Student: Which surface of the target does this antibody Fv cover?

Tutor: Mainly a helix end, the following loop and neighboring strands on the C-terminal domain of Tistrella ribosomal protein L7/L12. Structures and binding effects alike are computed, not measured, and may be mistaken.

Student: Here are the sequences, each chain numbered sequentially.

Target: MPMIPHHDATTRGLICPTCGWSVVSTALPAVLTDDRPWRLFAAGFPTTDRDRLKALAEVRGSNLVEAAKLVRAMGTGPDTLVFEGRASELVQRMARLRAAGITVATDPGFPHDTPAALAAARRVRVAL

Starting Fv: VH: EVQLQESGPSLVKPSQTLSLTCSVTGVDISYHRLNWIRKFPGNKFEYMGYIDVSDTPKYNPSLKSRISFTRDTSKNQFYLKLNSVTTEDTATYYCAIGTGPIWGAGTTVTVSS VL: DVVMTQSPVSLPVSLGDQASISCRSSQSLLDSNGNNMLHWFLQKPGQSPKLLIYKVSNRASGVPDRFSGSGSGTDFTFKISRVEAEDLGVYFCFQTVADLRTFGGGTKLEIK

Backbone model:
């Protein structure tokens, strides 16, 4: 559900126009306001692992063939760039890769790697 | 099918600049951390540093005043320059991609008058 | 700098023997994800280095199960259960917890 800006006399917030859920605050969660271009890195995995390939392709916005080409050069540590974007986008992509069992990292360290930040990011839907 | 090939001079005189090229096939280097490593006579490895995906290098502090890394993603190549070499820079030089990495074959460079 | 101390420097063995190599680091190799970032590779004369074990105990693809690793924190061990002729060469530990990757001094595995 896409969240849209909302304000009244004393507060600013986001509201889901369909379900009525809202976030009303003079300070949004930090994950929503951090527009720094964060970088997400991933470690390699066997190219025969179709579930991990699907997750990687989704995060990169690529097809499976291009994902497999990338994986062939990925090392055992999380040092291959797979996504760059704002904090709210990155935290969701981290969760997707971790759910598939892919080891990930950020450089520098990512301050929004928390369940609360993920939940906040998921409530503010942006076009993929 | 990923291959790395180091190329450059095998002999360099003291005080000159050593320039090496790593040519990569089978993978697009623009997504990977790119490393330089050297092995001295006597089997001692030294990590020289890396250039990351933003063209930002991180150098071994012992070499920082003399070394530079660059890359050319359109040629799928990355480069090492080491200034003011001495005989102590005689080593086999390797390029590598990643952490557990895919290594090149290495190129032996001798620094001698 | 993370100092890596590897022993022995030379390890003479007979084919079929068990071999054991020690690697000690000057500081913990545990990263923020809970992994000990200690790895082992082999270099044979005239060849590129070949990764054998990563993150202490994981065998790289195509590495026989006679190779194993163990340890945590600052103390690590690499073992070959039965040495074969193809295993001869120089073994190195190295760490990737710090950006400045550092290597052990090597252990030459040799006959007798």
């Amino acid at each position: 559900m896409p969240m849209i800006p909302h304000h009244d006399a004393t507060t600013r917030g986001l509201i889901c126009p369909t379900c009525g859920w809202s976030v009303v605050s003079t300070a949004l969660p930090a994950v929503l306001t951090d527009d720094r271009p964060w970088r997400l890195f991933a470690a390699g995995f066997p190219t025969t692992d179709r579930d991990r390939l699907k997750a990687l392709a989704e995060v990169r916005g690529s097809n499976l063939v291009e994902a497999a080409k990338l994986v062939r050069a990925m090392g055992t540590g999380p040092d291959t760039l797979v996504f760059e974007g704002r904090a709210s986008e990155l935290v969701q992509r981290m969760a997707r890769l971790r759910a598939a069992g892919i080891t990930v990292a950020t450089d520098p360290g990512f301050p929004h790697d928390t369940p609360a930040a993920l939940a906040a990011a998921r409530r503010v839907r942006v076009a993929l | 099918e990923v291959q790395l090939q180091e190329s450059g001079p095998s002999l360099v005189k003291p005080s000159q600049t050593l320039s090496l090229t790593c040519s990569v096939t089978g993978v697009d280097i623009s997504y990977h951390r790119l490393n330089w490593i050297r092995k001295f006579p006597g089997n001692k490895f030294e990590y020289m540093g890396y250039i990351d995906v933003s063209d930002t290098p991180k150098y071994n502090p012992s070499l920082k005043s003399r070394i530079s890394f660059t890359r050319d993603t359109s040629k799928n190549q990355f480069y090492l320059k080491l200034n003011s070499v001495t005989t102590e820079d005689t080593a086999t030089y390797y390029c590598a991609i990643g952490t557990g990495p895919i290594w090149g074959a290495g190129t032996t460079v001798t620094v001698s008058s | 700098d993370v100092v890596m101390t590897q022993s022995p420097v030379s390890l003479p063995v007979s084919l079929g023997d068990q071999a054991s190599i020690s690697c000690r680091s000057s500081q913990s190799l545990l990263d923020s994800n809970g992994n000990n970032m200690l790895h082992w590779f082999l270099q044979k004369p005239g060849q590129s280095p070949k990764l054998l074990i990563y993150k202490v105990s994981n065998r790289a693809s195509g590495v026989p199960d006679r190779f194993s690793g163990s340890g945590s924190g600052t103390d690590f061990t690499f073992k070959i259960s039965r040495v074969e002729a193809e295993d001869l060469g120089v073994y190195f530990c190295f760490q990737t917890v710090a950006d400045l990757r550092t290597f052990g001094g090597g252990t030459k595995l040799e006959i007798k």

What does heavy-chain p.Asp52Ser do? The aspartate grazes target Arg39.

Tutor: It ranks far worse than the template, meaning the best design so far. No reliable pose emerges, and that slight contact doesn't explain the loss.

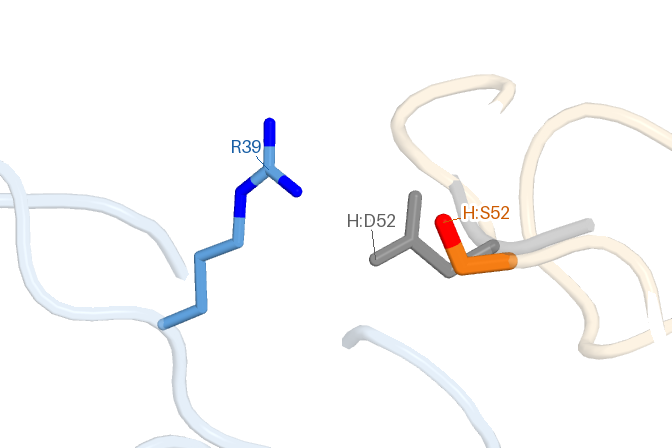
Heavy-chain p.Asp52Ser near target Arg39, with the old side chain gray, the new orange and target residues blue. Here and below, any dashes link polar atoms that lie close in one sampled model; only those that persist from model to model count as bonds in the text.

Student: What about heavy-chain p.Val53Trp + light-chain p.Tyr54Gln? The valine rests against target Arg39, Phe41 and Leu81, the tyrosine against target Thr76.

Tutor: The calculation strongly disfavors this mutant and cannot place it confidently. Tryptophan may crowd the strands, or glutamine may sacrifice useful ring packing.

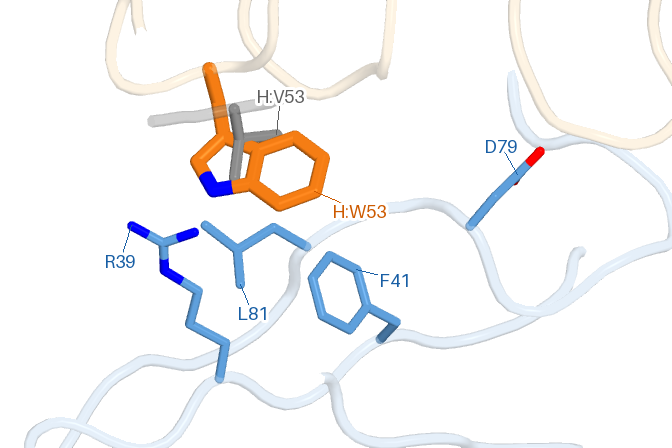
Heavy-chain p.Val53Trp beside target Arg39, Phe41 and Leu81.

Student: And heavy-chain p.Lys58Val + p.Thr99Ser? The lysine has no lasting contact; the threonine's backbone hydrogen-bonds to target Asp79.

Tutor: Predicted binding is essentially unchanged, so the template stays. Serine adds hydrogen bonds to target Asp79 and the Thr76 and Gly77 backbone. Losses may offset them: heavy-chain Arg33's salt bridge to target Asp107, and heavy-chain Val53's contact with target Arg39.

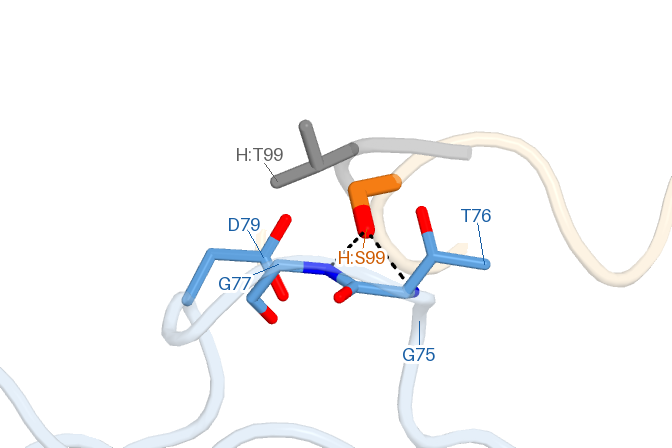
Heavy-chain p.Thr99Ser beside target Thr76, Gly77 and Asp79.

Student: How about heavy-chain p.Tyr50Phe + light-chain p.Asn33Asp? The originals just brush target Asp107 and Val104, respectively.

Tutor: That is a poorer predicted binder, with an uncertain pose. Either the missing hydroxyl or the added charge could be responsible.

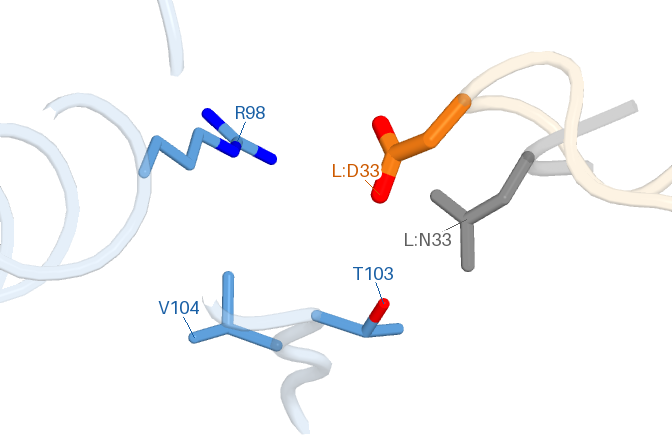
Light-chain p.Asn33Asp near target Arg98, Thr103 and Val104.

Student: Take heavy-chain p.Ser54Tyr + p.Gly98Pro. The serine hydrogen-bonds to target Arg39, and the glycine skims target Asp79.

Tutor: It ranks far worse, without a dependable pose. Tyrosine may be too long to preserve that bond, and proline may distort the binder's loop.

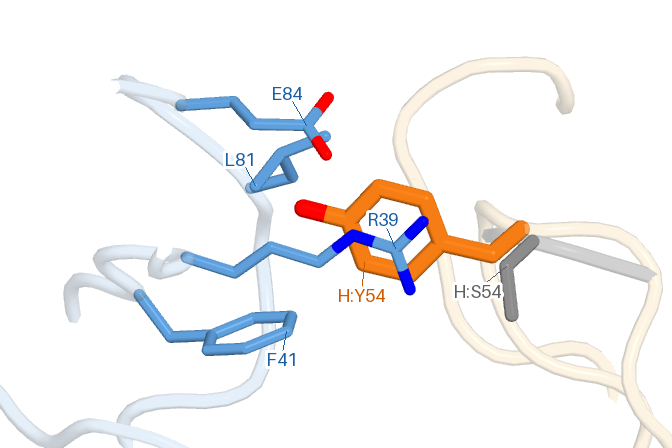
Heavy-chain p.Ser54Tyr, laid onto the template's pose, near target Arg39, Phe41 and Leu81.

Student: What about heavy-chain p.His32Phe + p.Gly98Ser? The histidine touches target Ala73 and hydrogen-bonds to Thr80; the glycine again just reaches Asp79.

Tutor: This mutant is predicted to bind far more tightly and becomes the template. Phenylalanine nestles among target Leu70, Ala73, Met74 and Thr80. Serine touches target Met74 and hydrogen-bonds to the Ala73 and Gly75 backbone. Heavy-chain Ile102 and light-chain His39 also gain contacts, though others go, including the bridge to target Asp107. Nonpolar packing and backbone bonding plausibly both contribute.

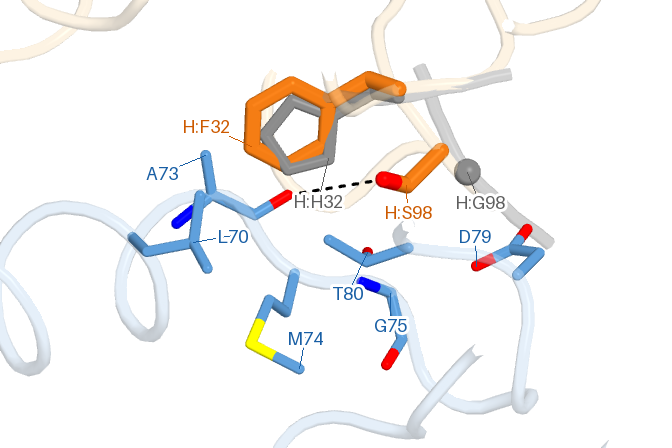
Heavy-chain p.His32Phe + p.Gly98Ser among target Leu70, Ala73, Met74, Gly75 and Thr80.

Student: And heavy-chain p.Ile102Trp, where isoleucine now leans on target Ala73?

Tutor: The swap is predicted to impair binding. Tryptophan reaches target Arg72 as well, but heavy-chain Ser98 loses its bond to target Ala73, perhaps because the bulk shifts the binder's loop.

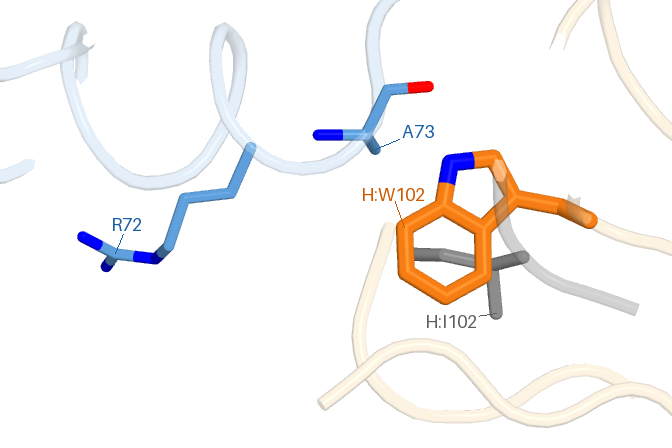
Heavy-chain p.Ile102Trp beside target Arg72 and Ala73.

Student: How does heavy-chain p.Thr56Ser + p.Pro101Asn fare? The threonine has no stable contact; the proline lies against target Ala73 and Gly75.

Tutor: It ranks about level and isn't kept. Asparagine hydrogen-bonds to target Met74's backbone, while light-chain His39 loses target Thr76, possibly an even trade.

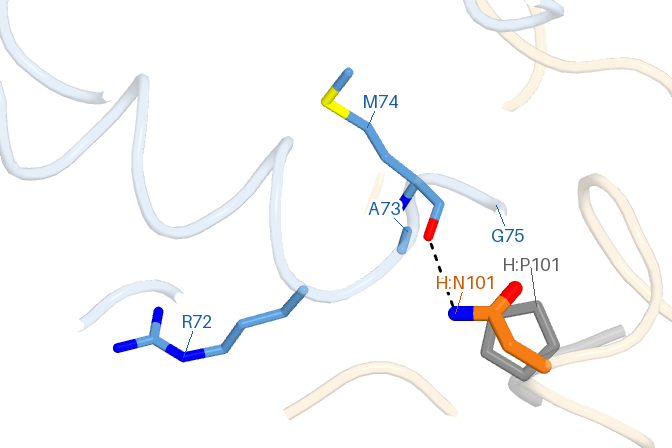
Heavy-chain p.Pro101Asn near target Ala73, Met74 and Gly75.

Student: Consider heavy-chain p.Tyr31Phe + p.Thr99Lys. The tyrosine touches target Leu70 and pairs backbones with Leu81; the threonine now hydrogen-bonds to target Thr76.

Tutor: The calculation disfavors it. Phenylalanine keeps both contacts and adds packing against target Leu81. Lysine engages target Asp79 instead of Thr76, which light-chain His39 also releases. That loosened hold may be the cost, though neither swap is isolated.

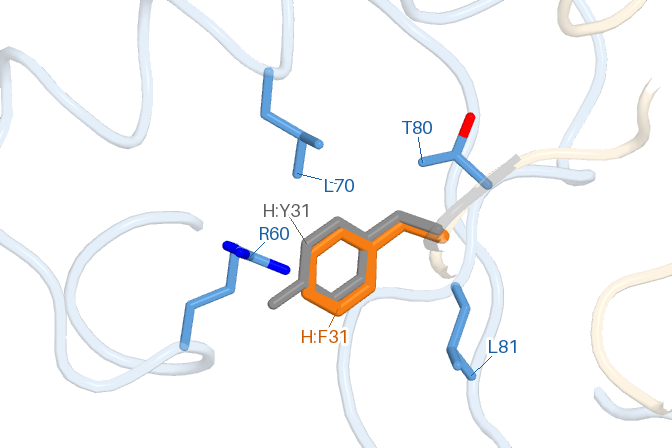
Heavy-chain p.Tyr31Phe near target Leu70 and Leu81.

Student: What of heavy-chain p.Ser98Gly + light-chain p.Ala98Ser? The serine holds target Ala73 through Gly75; the alanine has no regular partner.

Tutor: It is predicted to bind more weakly. Glycine only grazes target Asp79, and light-chain His39 loses target Thr76. The new light-chain serine finds no partner either, so the missing heavy-chain hydrogen bonds are the likelier cause.

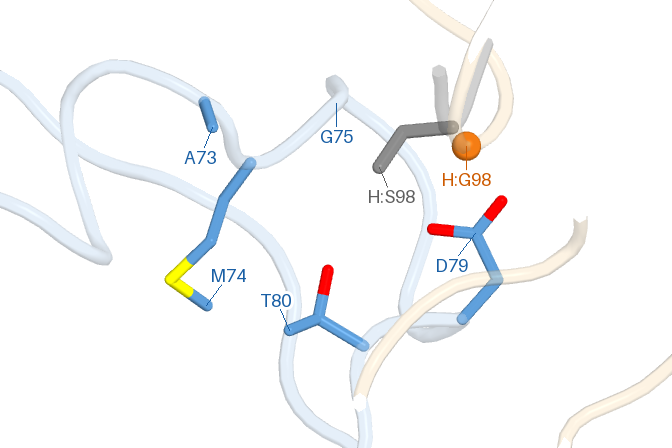
Heavy-chain p.Ser98Gly near target Ala73, Gly75 and Asp79.

Student: And heavy-chain p.Ser98Leu, replacing that same backbone-binding serine?

Tutor: A much poorer predicted binder, with no convincing pose. Alongside the glycine and proline mutants, this suggests a tight space suited to a small hydrogen-bonding side chain.

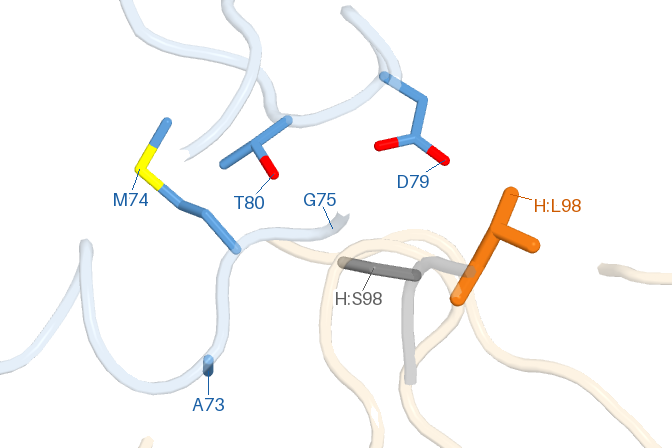
Heavy-chain p.Ser98Leu, laid onto the template's pose, near target Ala73, Met74 and Gly75.

Student: What about heavy-chain p.Pro101Asn + light-chain p.Met37Gln? The proline contacts target Ala73 and Gly75; the methionine brushes target Thr76 and Gly77.

Tutor: This ranks better and becomes the template. Asparagine again bonds to target Met74's backbone, and glutamine hydrogen-bonds to target Thr76. Since the earlier asparagine mutant ranks level, glutamine's polar amide may make the difference, but it isn't tested alone.

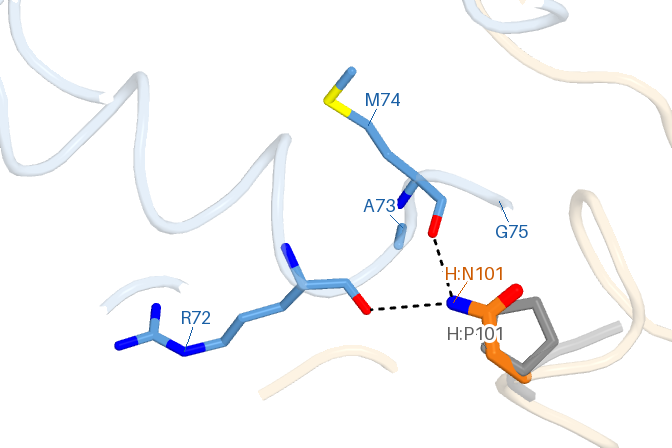
Heavy-chain p.Pro101Asn beside target Arg72 through Gly75.

Student: And light-chain p.Ala60Tyr? The alanine has no persistent target contact.

Tutor: The calculation favors it, so it joins the template. Tyrosine hydrogen-bonds to target Arg72's backbone, probably spanning a gap alanine cannot. Heavy-chain Asn101 takes over packing against target Ala73 from heavy-chain Ile102, and heavy-chain Tyr31 leaves target Leu70.

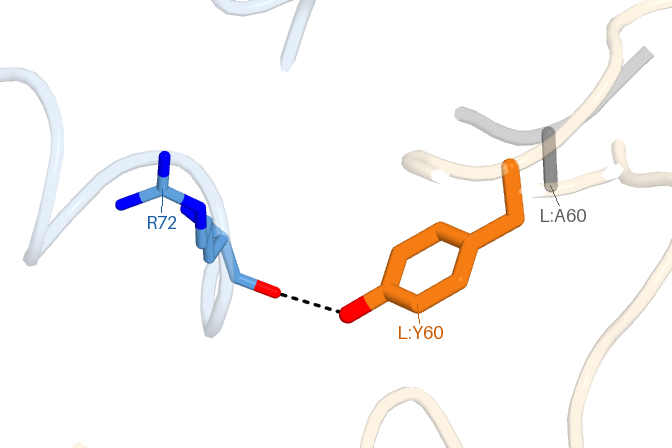
Light-chain p.Ala60Tyr beside target Arg72.

Student: How about heavy-chain p.Asp55Gly? That aspartate also lacks a persistent contact.

Tutor: It ranks far worse. Glycine has no steady contact either. Heavy-chain Arg33 loses a salt bridge to target Asp79, and heavy-chain Ile97 replaces heavy-chain Asn101 against target Ala73. The effect looks indirect, perhaps through a floppier binder loop.

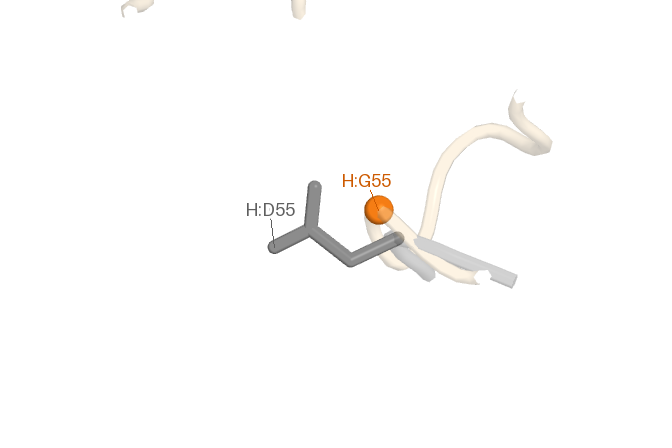
Heavy-chain p.Asp55Gly, with no target residue close enough to draw.

Student: What about heavy-chain p.Tyr31Glu + p.Asn101Tyr? The tyrosine packs and pairs backbones with target Leu81; the asparagine touches target Ala73 and bonds to the Arg72 and Met74 backbone.

Tutor: The pair is predicted to impair binding greatly. Glutamate keeps the backbone pairing and forms a salt bridge with target Arg60, but packing against target Leu81 disappears. The new tyrosine lies along target Met74 through Thr76 without asparagine's hydrogen bonds. Other packing is lost too, and heavy-chain Asp52 approaches like-charged target Asp107. Any of these could outweigh the new bridge.

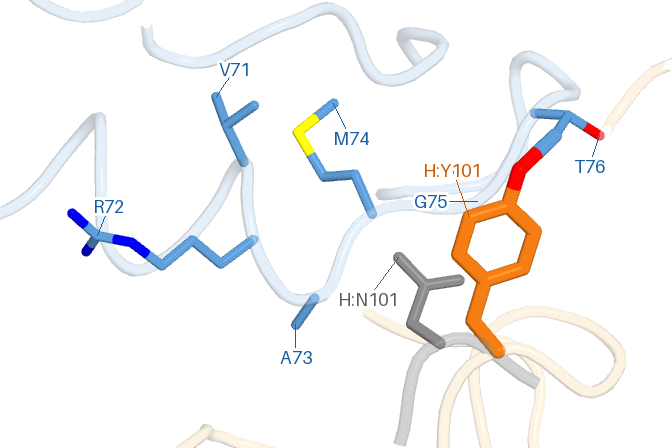
Heavy-chain p.Asn101Tyr along target Val71 through Thr76.

Student: Which design ranks best overall?

Tutor: The one carrying heavy-chain p.His32Phe + p.Gly98Ser + p.Pro101Asn and light-chain p.Met37Gln + p.Ala60Tyr. It is a far better predicted binder than the start, with a confidently modelled interface.

Its sequence: VH: EVQLQESGPSLVKPSQTLSLTCSVTGVDISYFRLNWIRKFPGNKFEYMGYIDVSDTPKYNPSLKSRISFTRDTSKNQFYLKLNSVTTEDTATYYCAISTGNIWGAGTTVTVSS VL: DVVMTQSPVSLPVSLGDQASISCRSSQSLLDSNGNNQLHWFLQKPGQSPKLLIYKVSNRYSGVPDRFSGSGSGTDFTFKISRVEAEDLGVYFCFQTVADLRTFGGGTKLEIK

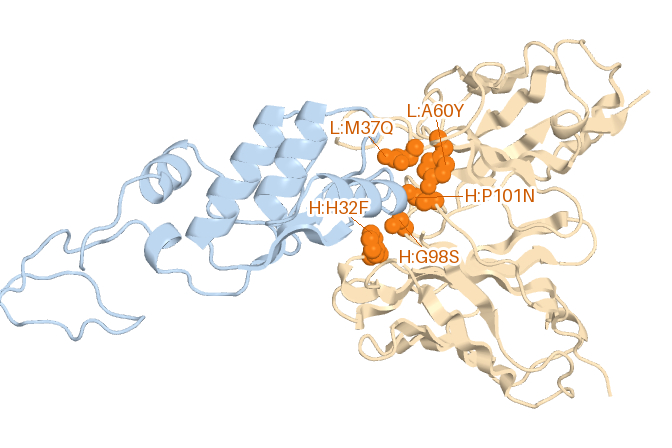
The final complex, with the target pale blue, the binder pale orange and side chains differing from the start as orange spheres.

Student: So what does this target want?

Tutor: The predictions favor nonpolar packing on the helix and strands: heavy-chain Phe32 among target Leu70, Ala73, Met74 and Thr80, with heavy-chain Tyr31 and Val53 against target Leu81.

Along the target's Arg72 to Met74 backbone, they favor hydrogen-bonding side chains of suitable reach: small heavy-chain Ser98 and Asn101, and longer light-chain Tyr60. Target Thr76 takes polar partners, heavy-chain Thr99 and light-chain Gln37, with light-chain His39, Tyr54 and Lys55 packed around it. Heavy-chain Arg33 pairs with target Asp79, and heavy-chain Ser54 bonds to target Arg39.

The predictions argue against extra bulk at heavy-chain positions 98 and 102 and, less certainly because those swaps come paired, at 53, 54, 99 and 101. They also favor keeping heavy-chain Asp52 and Asp55, however little these touch the target.